Student: The target is a bacterial DUF3224 domain-containing protein: MIATGTFEVDLTPQEDEAAPAGRMVINKTYQGGLAGKGLGQMISKRTDNGVAVYFAIEEFEGTLKGRAGTFSLLHNGNMSAETQSLNISVLEGSASGDLAGLKGAMRIIQQDGKHSYELDFEL

The starting binder is a nanobody: QVQLVETGGGLVQPGGSLRLSCTASGFAIRLYDMNWVRQAPGKGLEWLSGIPLILSVHYYADSVKGRFTISRDNAKNTLYLQMNSLQPDDTAVYFCAKGGPYTDTYAKSVEGLAYWGQGTQVTVSS

Predicted structure:
């Protein structure tokens, strides 16, 4: 099954004197097939030569095609001069409520500052 | 050598529009945080807008939100700022700026910006 829509996102840096990598809080508002809020924690690292990686755990609360519940998303993003990849998946076993047993993967499409998503999921 | 060159400034009447361009050389803009900053006469630096590397979120200062639009063309290695509904308070030198590599802090501020262009003058006057 496929859920589509858009989201707004804001990244808030976190101060941590001991942290060896960048840390941010992710705040998302989803519209469309997903309707609700995402709250995540991101860690990231960059090099002078434009290589970057980030990882995040995002907690969703709201509805998926009208079914209420919560679930977690795992992000793994990698950027370099040659390649860019972003893998986003539902953490198996994380879903609650009417979403219990949810599995899936999300793809993000970015164009001109607008973010669209496609969640390919199974219940 | 890293270089940022801003163009597209000039004189415009209140309510008018301008499109600023920033052409980068020595690096690929798609691999870095890219920002617009301005300095009005007798004032400090004001961060206006940015595209962070991660997630490519487009951010705006409250003072320009809804009027200015940041964009980029990775093939041309060029960052843009479309400025609409310009007012006399928008008179400033506008700078394109690249974020630094060692901190991944996106604070929506001028702190941590590593490289700057020479700036382009925008004057809004009747």
């Amino acid at each position: 099954m496929i859920a589509t829509g858009t989201f707004e996102v804001d990244l808030t840096p976190q101060e941590d004197e001991a942290a060896p990598a960048g840390r941010m809080v992710i705040n998302k508002t989803y519209q469309g097939g997903l309707a609700g809020k995402g709250l995540g924690q991101m860690i990231s690292k960059r090099t002078d030569n434009g290589v970057a990686v980030y990882f995040a755990i995002e907690e969703f609360e709201g509805t998926l095609k009208g079914r209420a519940g919560t679930f977690s998303l795992l992000h793994n993003g990698n950027m370099s001069a040659e390649t860019q990849s972003l893998n986003i998946s539902v953490l198996e076993g994380s879903a609650s409520g009417d979403l219990a047993g949810l599995k899936g993967a999300m793809r993000i499409i970015q164009q001109d500052g607008k973010h669209s998503y496609e969640l390919d999921f199974e219940l | 050598q890293v270089q940022l060159v801003e163009t597209g400034g000039g004189l415009v009447q209140p309510g008018g529009s301008l499109r600023l361009s920033c052409t980068a050389s020595g690096f690929a803009i798609r691999l870095y945080d890219m920002n617009w900053v301005r300095q009005a006469p007798g004032k400090g630096l004001e961060w206006l807008s940015g595209i962070p590397l991660i997630l490519s979120v487009h951010y705006y200062a409250d003072s320009v939100k809804g009027r200015f639009t940041i964009s980029r063309d990775n093939a041309k290695n060029t960052l843009y700022l479309q400025m609409n509904s310009l007012q006399p308070d928008d008179t400033a030198v506008y700078f394109c700026a690249k974020g630094g590599p060692y901190t991944d802090t996106y604070a929506k501020s001028v702190e941590g910006l590593a490289y700057w262009g020479q700036g382009t003058q925008v004057t809004v006057s009747s």

Where do they meet?

Tutor: Mostly along the target's strands, where hydrophobic Leu11, Met24, Met42 and Met79 lie among polar Asp10, Ser44 and Arg46. All three binder CDR loops contribute. Numbering is sequential along each chain, not an antibody scheme. Every structure and binding change here is a computational prediction, not an observation.

Student: The first round is D104S. In CDR3, Asp104 hydrogen-bonds to target Ser44 and forms a salt bridge with Arg46. What happens?

Tutor: It ranks worse than the start, our reference until something beats it. No reliable pose emerges, but serine probably lacks the charge and reach those partners need.

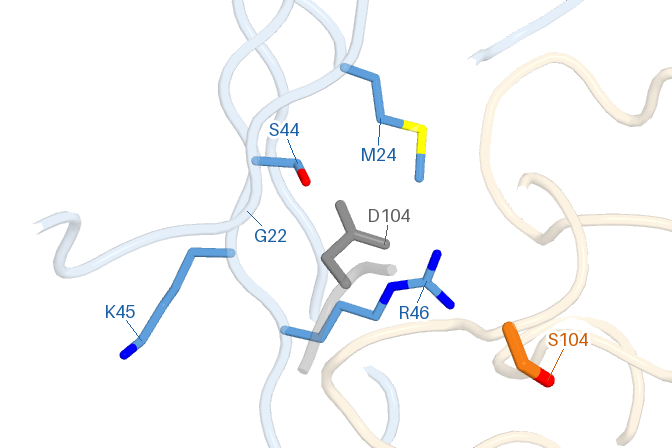
D104S overlaid on the reference pose near target Ser44 and Arg46, with the old side chain gray, the new orange and target residues blue. Only one of the repeated predictions is pictured each time, with dashes for its possible hydrogen bonds; a bond that most other predictions lack is treated as absent in the text.

Student: And Y102W? Binder Tyr102 only grazes target Asp48.

Tutor: The variant is predicted to bind worse. Its placement is uncertain, so contacts cannot explain why.

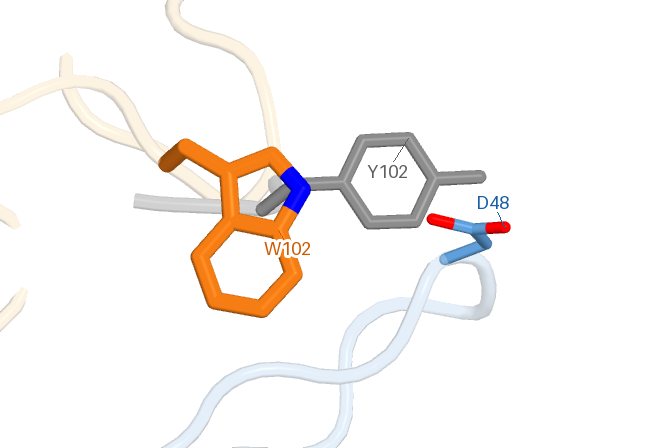
Y102W beside target Asp48.

Student: What about L55D in CDR2? Leu55 rests against target Leu11, and its backbone hydrogen-bonds to His115.

Tutor: The modelled interface deteriorates, leaving no dependable pose. A charge is probably unwelcome beside hydrophobic Leu11.

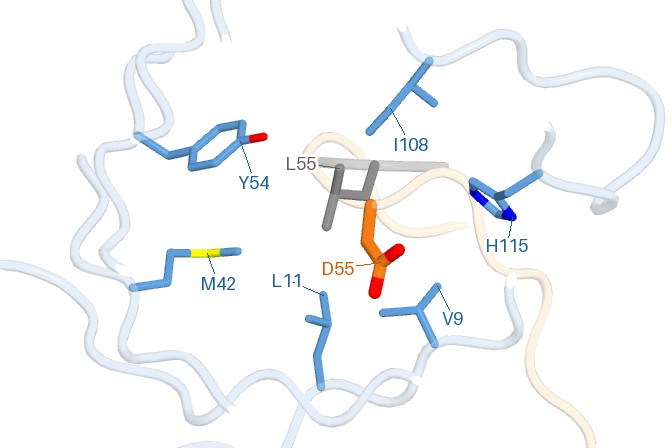
L55D overlaid on the reference pose near target Leu11 and His115.

Student: D104I replaces the aspartate that holds target Ser44 and Arg46 again. How does isoleucine fare?

Tutor: It ranks worse, without a trustworthy pose. Neither a small polar residue nor a hydrophobic one substitutes, suggesting that the carboxylate matters.

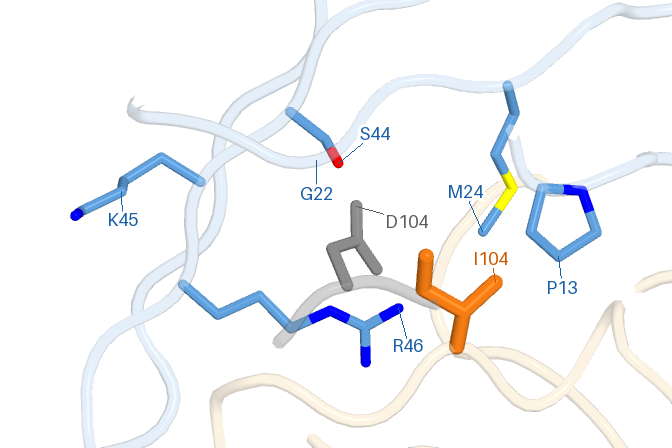
D104I overlaid on the reference pose near target Ser44 and Arg46.

Student: And H58S, where CDR2's His58 leans on the target loop at Asp112 and Gly113?

Tutor: Predicted binding is worse. The geometry is unresolved, though serine may be too short to reach that loop.

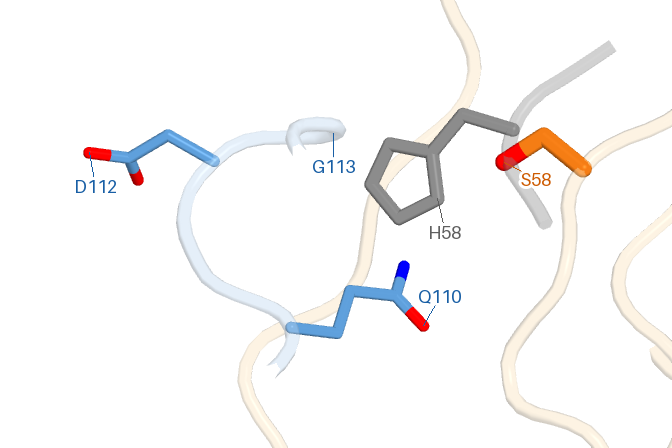
H58S beside target Asp112 and Gly113.

Student: What does L53W do? In CDR2, Leu53 touches target Arg46, Ala52 and Met79.

Tutor: The modelled interface improves, making this the reference. Trp53 keeps those partners and adds target Ser44, so its broad ring probably covers the strands more fully. Elsewhere, binder Tyr59 gains a hydrogen bond to target Asp10, while binder Asp33 loses its salt bridge to Arg46.

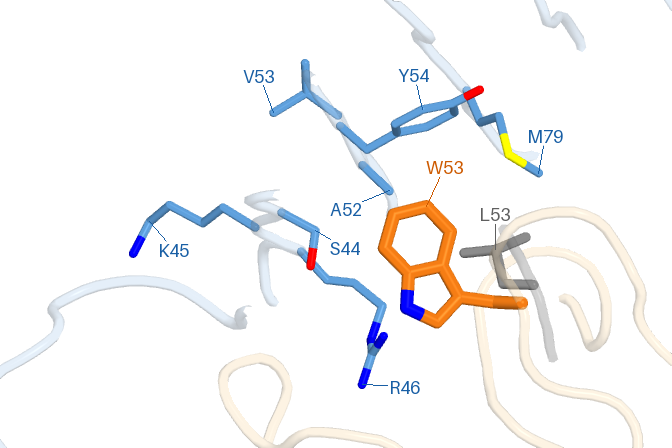
L53W among target Ser44, Arg46, Ala52 and Met79.

Student: And T105F? CDR3's Thr105 has no consistent target partner.

Tutor: The ranking is essentially unchanged, so threonine stays. Phe105 meets target Pro13 and Glu15, but added contact need not bring an advantage.

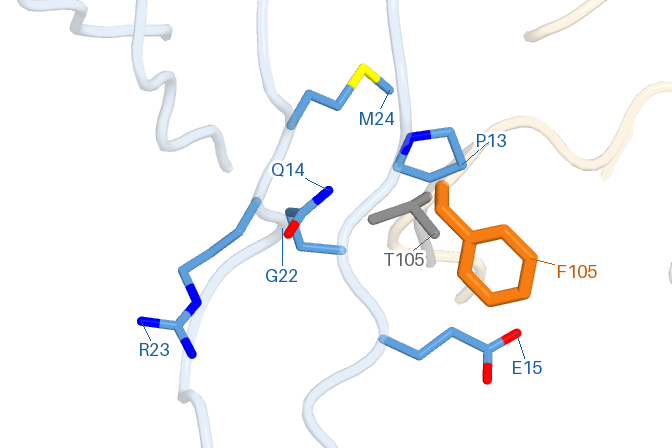
T105F near target Pro13 and Glu15.

Student: In CDR1, Leu31 touches target Gly50, Met79 and Ser80, and its backbone hydrogen-bonds to Arg46. What about L31N?

Tutor: It is predicted to bind worse. Asn31 keeps the Arg46 bond and adds hydrogen bonds to the backbones of Gly50 and Ser80, but loses leucine's packing. The new bonds may not repay the cost of stripping water from an amide.

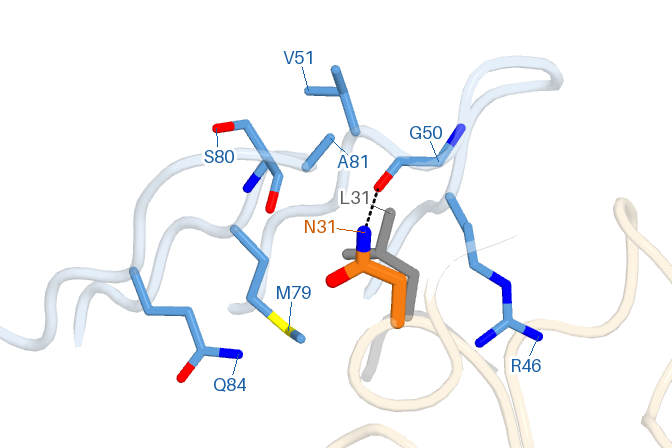
L31N among target Arg46, Gly50, Met79 and Ser80.

Student: How about A107L? Ala107 in CDR3 makes no lasting target contact.

Tutor: It ranks better and joins Trp53 in the reference. Leu107 reaches target Leu11, Pro13 and Met24, probably burying a hydrophobic patch that alanine cannot cover, although binder Trp53 loses contact with Met79.

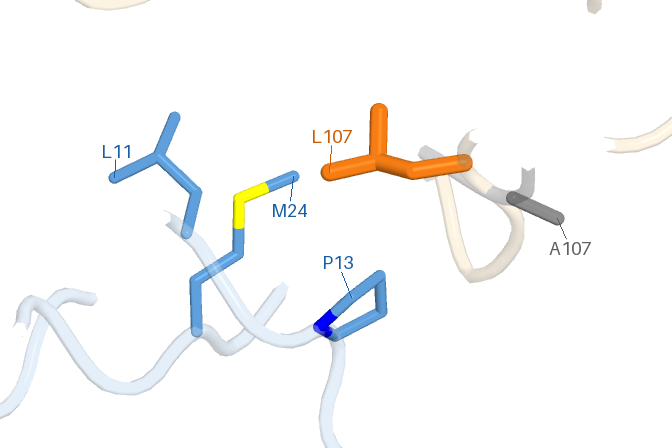
A107L beside target Leu11, Pro13 and Met24.

Student: And T105F on this reference, where Thr105 brushes target Pro13?

Tutor: Predicted binding again stays about level, and the edit is dropped. The ring only skims target residues including Pro13, Gln14 and Arg23, apparently finding no snug seat.

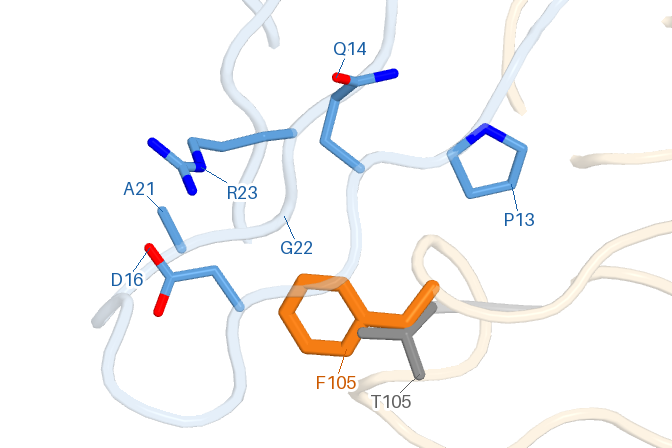
T105F near target Pro13, Gln14 and Arg23.

Student: What follows from P52Y? CDR2's Pro52 sits against target Leu11.

Tutor: The modelled interface improves, and Tyr52 enters the reference. It touches both Leu11 and target Met24, plausibly extending coverage of the patch under binder Leu107. Neighbouring Trp53 also picks up contacts with target Arg46 and Met79, so loop adjustment may contribute.

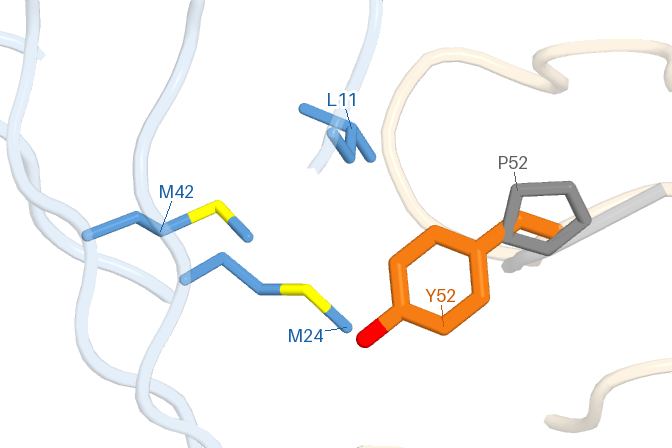
P52Y beside target Leu11, Met24 and Met42.

Student: Tyr59 in CDR2 hydrogen-bonds to target Asp10 and the backbone of Leu11. What does Y59R give?

Tutor: A design that ranks worse. Arg59 forms a salt bridge with Asp10 but gives up the backbone bond, and binder Leu107 loses its hold on Leu11, Pro13 and Met24. That lost packing probably outweighs the charge pairing.

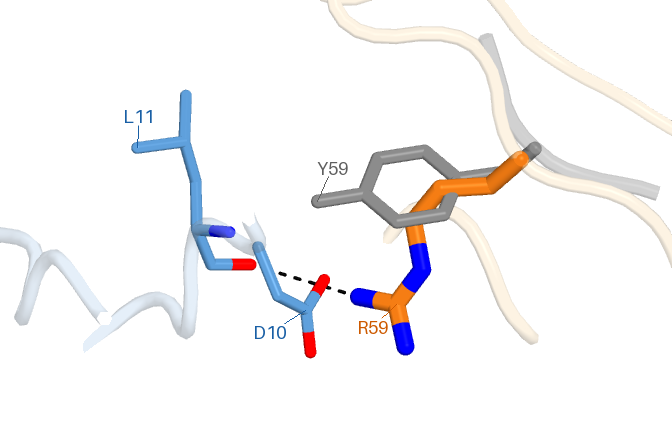
Y59R beside target Asp10 and Leu11.

Student: And I54L? CDR2's Ile54 lies against target Met42 and Tyr54.

Tutor: The modelled interface deteriorates. Leu54 has the same partners, and binder Asp33 even regains its salt bridge to target Arg46, so the contacts do not explain it. Isoleucine's branching may simply fit better.

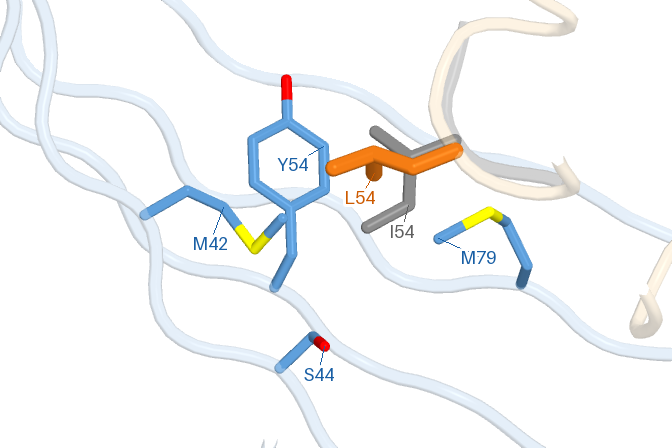
I54L beside target Met42 and Tyr54.

Student: What about Y102M, with binder Tyr102 now lacking any stable target contact?

Tutor: It ranks about equally, so tyrosine stays. Methionine finds no steady partner either. Given the earlier tryptophan result, this position may contribute little directly without tolerating every shape.

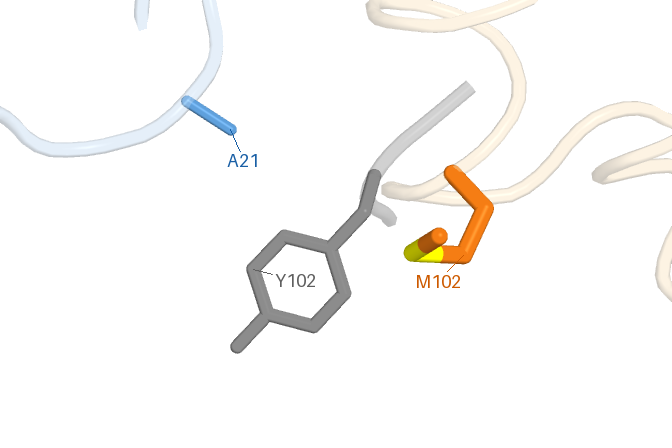
Y102M near target Ala21.

Student: And Y59G, at the tyrosine bonded to target Asp10 and Leu11?

Tutor: It is predicted to bind far worse. Gly59 makes no persistent contact, binder His58 loses target Asp112, and binder Leu107 loses Pro13. Arginine at least engages Asp10, whereas glycine removes both bonds and may loosen the loop.

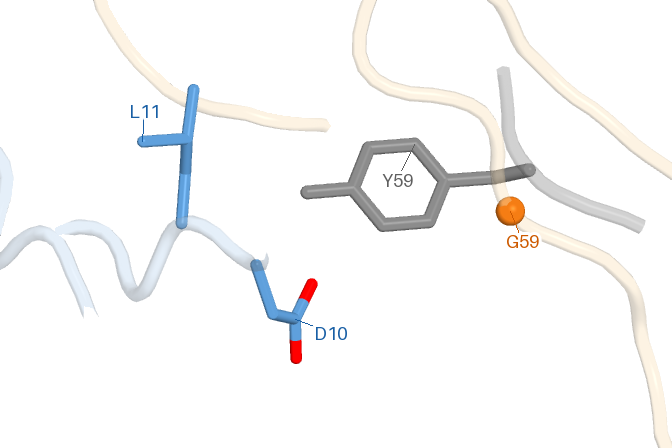
Y59G beside target Asp10 and Leu11.

Student: How does Y52M fare, given that binder Tyr52 covers target Leu11 and Met24?

Tutor: The ranking hardly moves, and the reference stands. Met52 keeps only Leu11, binder Ile54 gains contact with Leu11, and binder Asp104 loses its salt bridge. Tyrosine's advantage over proline may therefore reflect bulk or backbone freedom more than touching Met24.

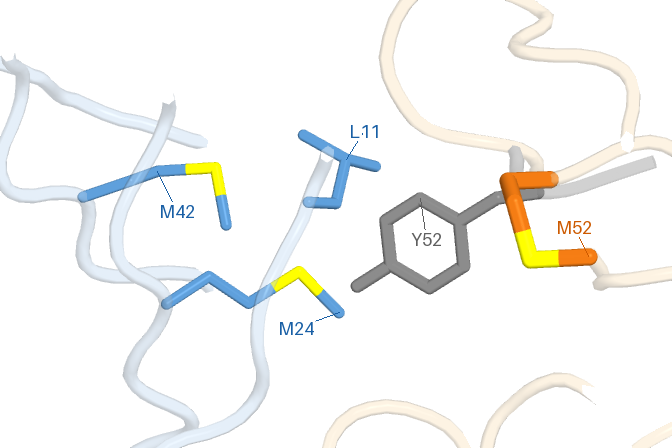
Y52M beside target Leu11, Met24 and Met42.

Student: Which design ranks best overall?

Tutor: P52Y/L53W/A107L, which is predicted to bind far better than the start and has a confidently modelled interface: QVQLVETGGGLVQPGGSLRLSCTASGFAIRLYDMNWVRQAPGKGLEWLSGIYWILSVHYYADSVKGRFTISRDNAKNTLYLQMNSLQPDDTAVYFCAKGGPYTDTYLKSVEGLAYWGQGTQVTVSS

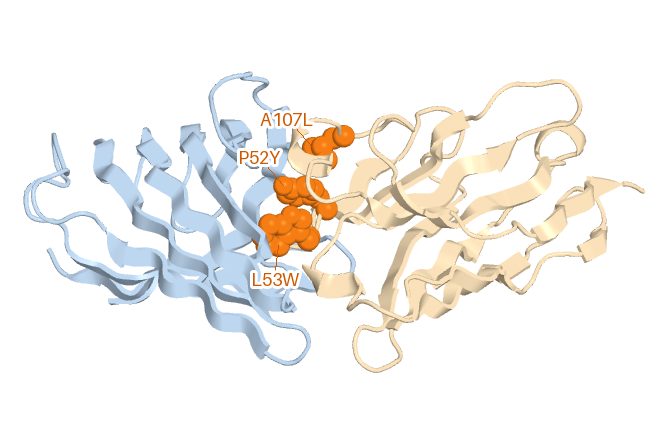
The whole complex, with the target pale blue, the binder pale orange and the P52Y/L53W/A107L side chains as orange spheres.

Student: So what does this target want from a binder?

Tutor: The predictions favor hydrophobic coverage of its strands: binder Trp53 over target Ser44, Arg46 and Met79, binder Leu107 on Leu11, Pro13 and Met24, and tyrosine or methionine at binder position 52. They also favor keeping the binder's Leu31, Ile54, Leu55 and His58, along with two polar anchors, Tyr59 facing target Asp10 and Leu11, and Asp104 facing target Ser44 and Arg46.

They disfavor replacing those anchors, putting polar residues at binder positions 31 or 55, shrinking 58, changing the branching at 54, or placing tryptophan at 102. Phenylalanine at 105 earns nothing, and a new hydrogen bond or salt bridge appears a poor trade when it costs hydrophobic packing.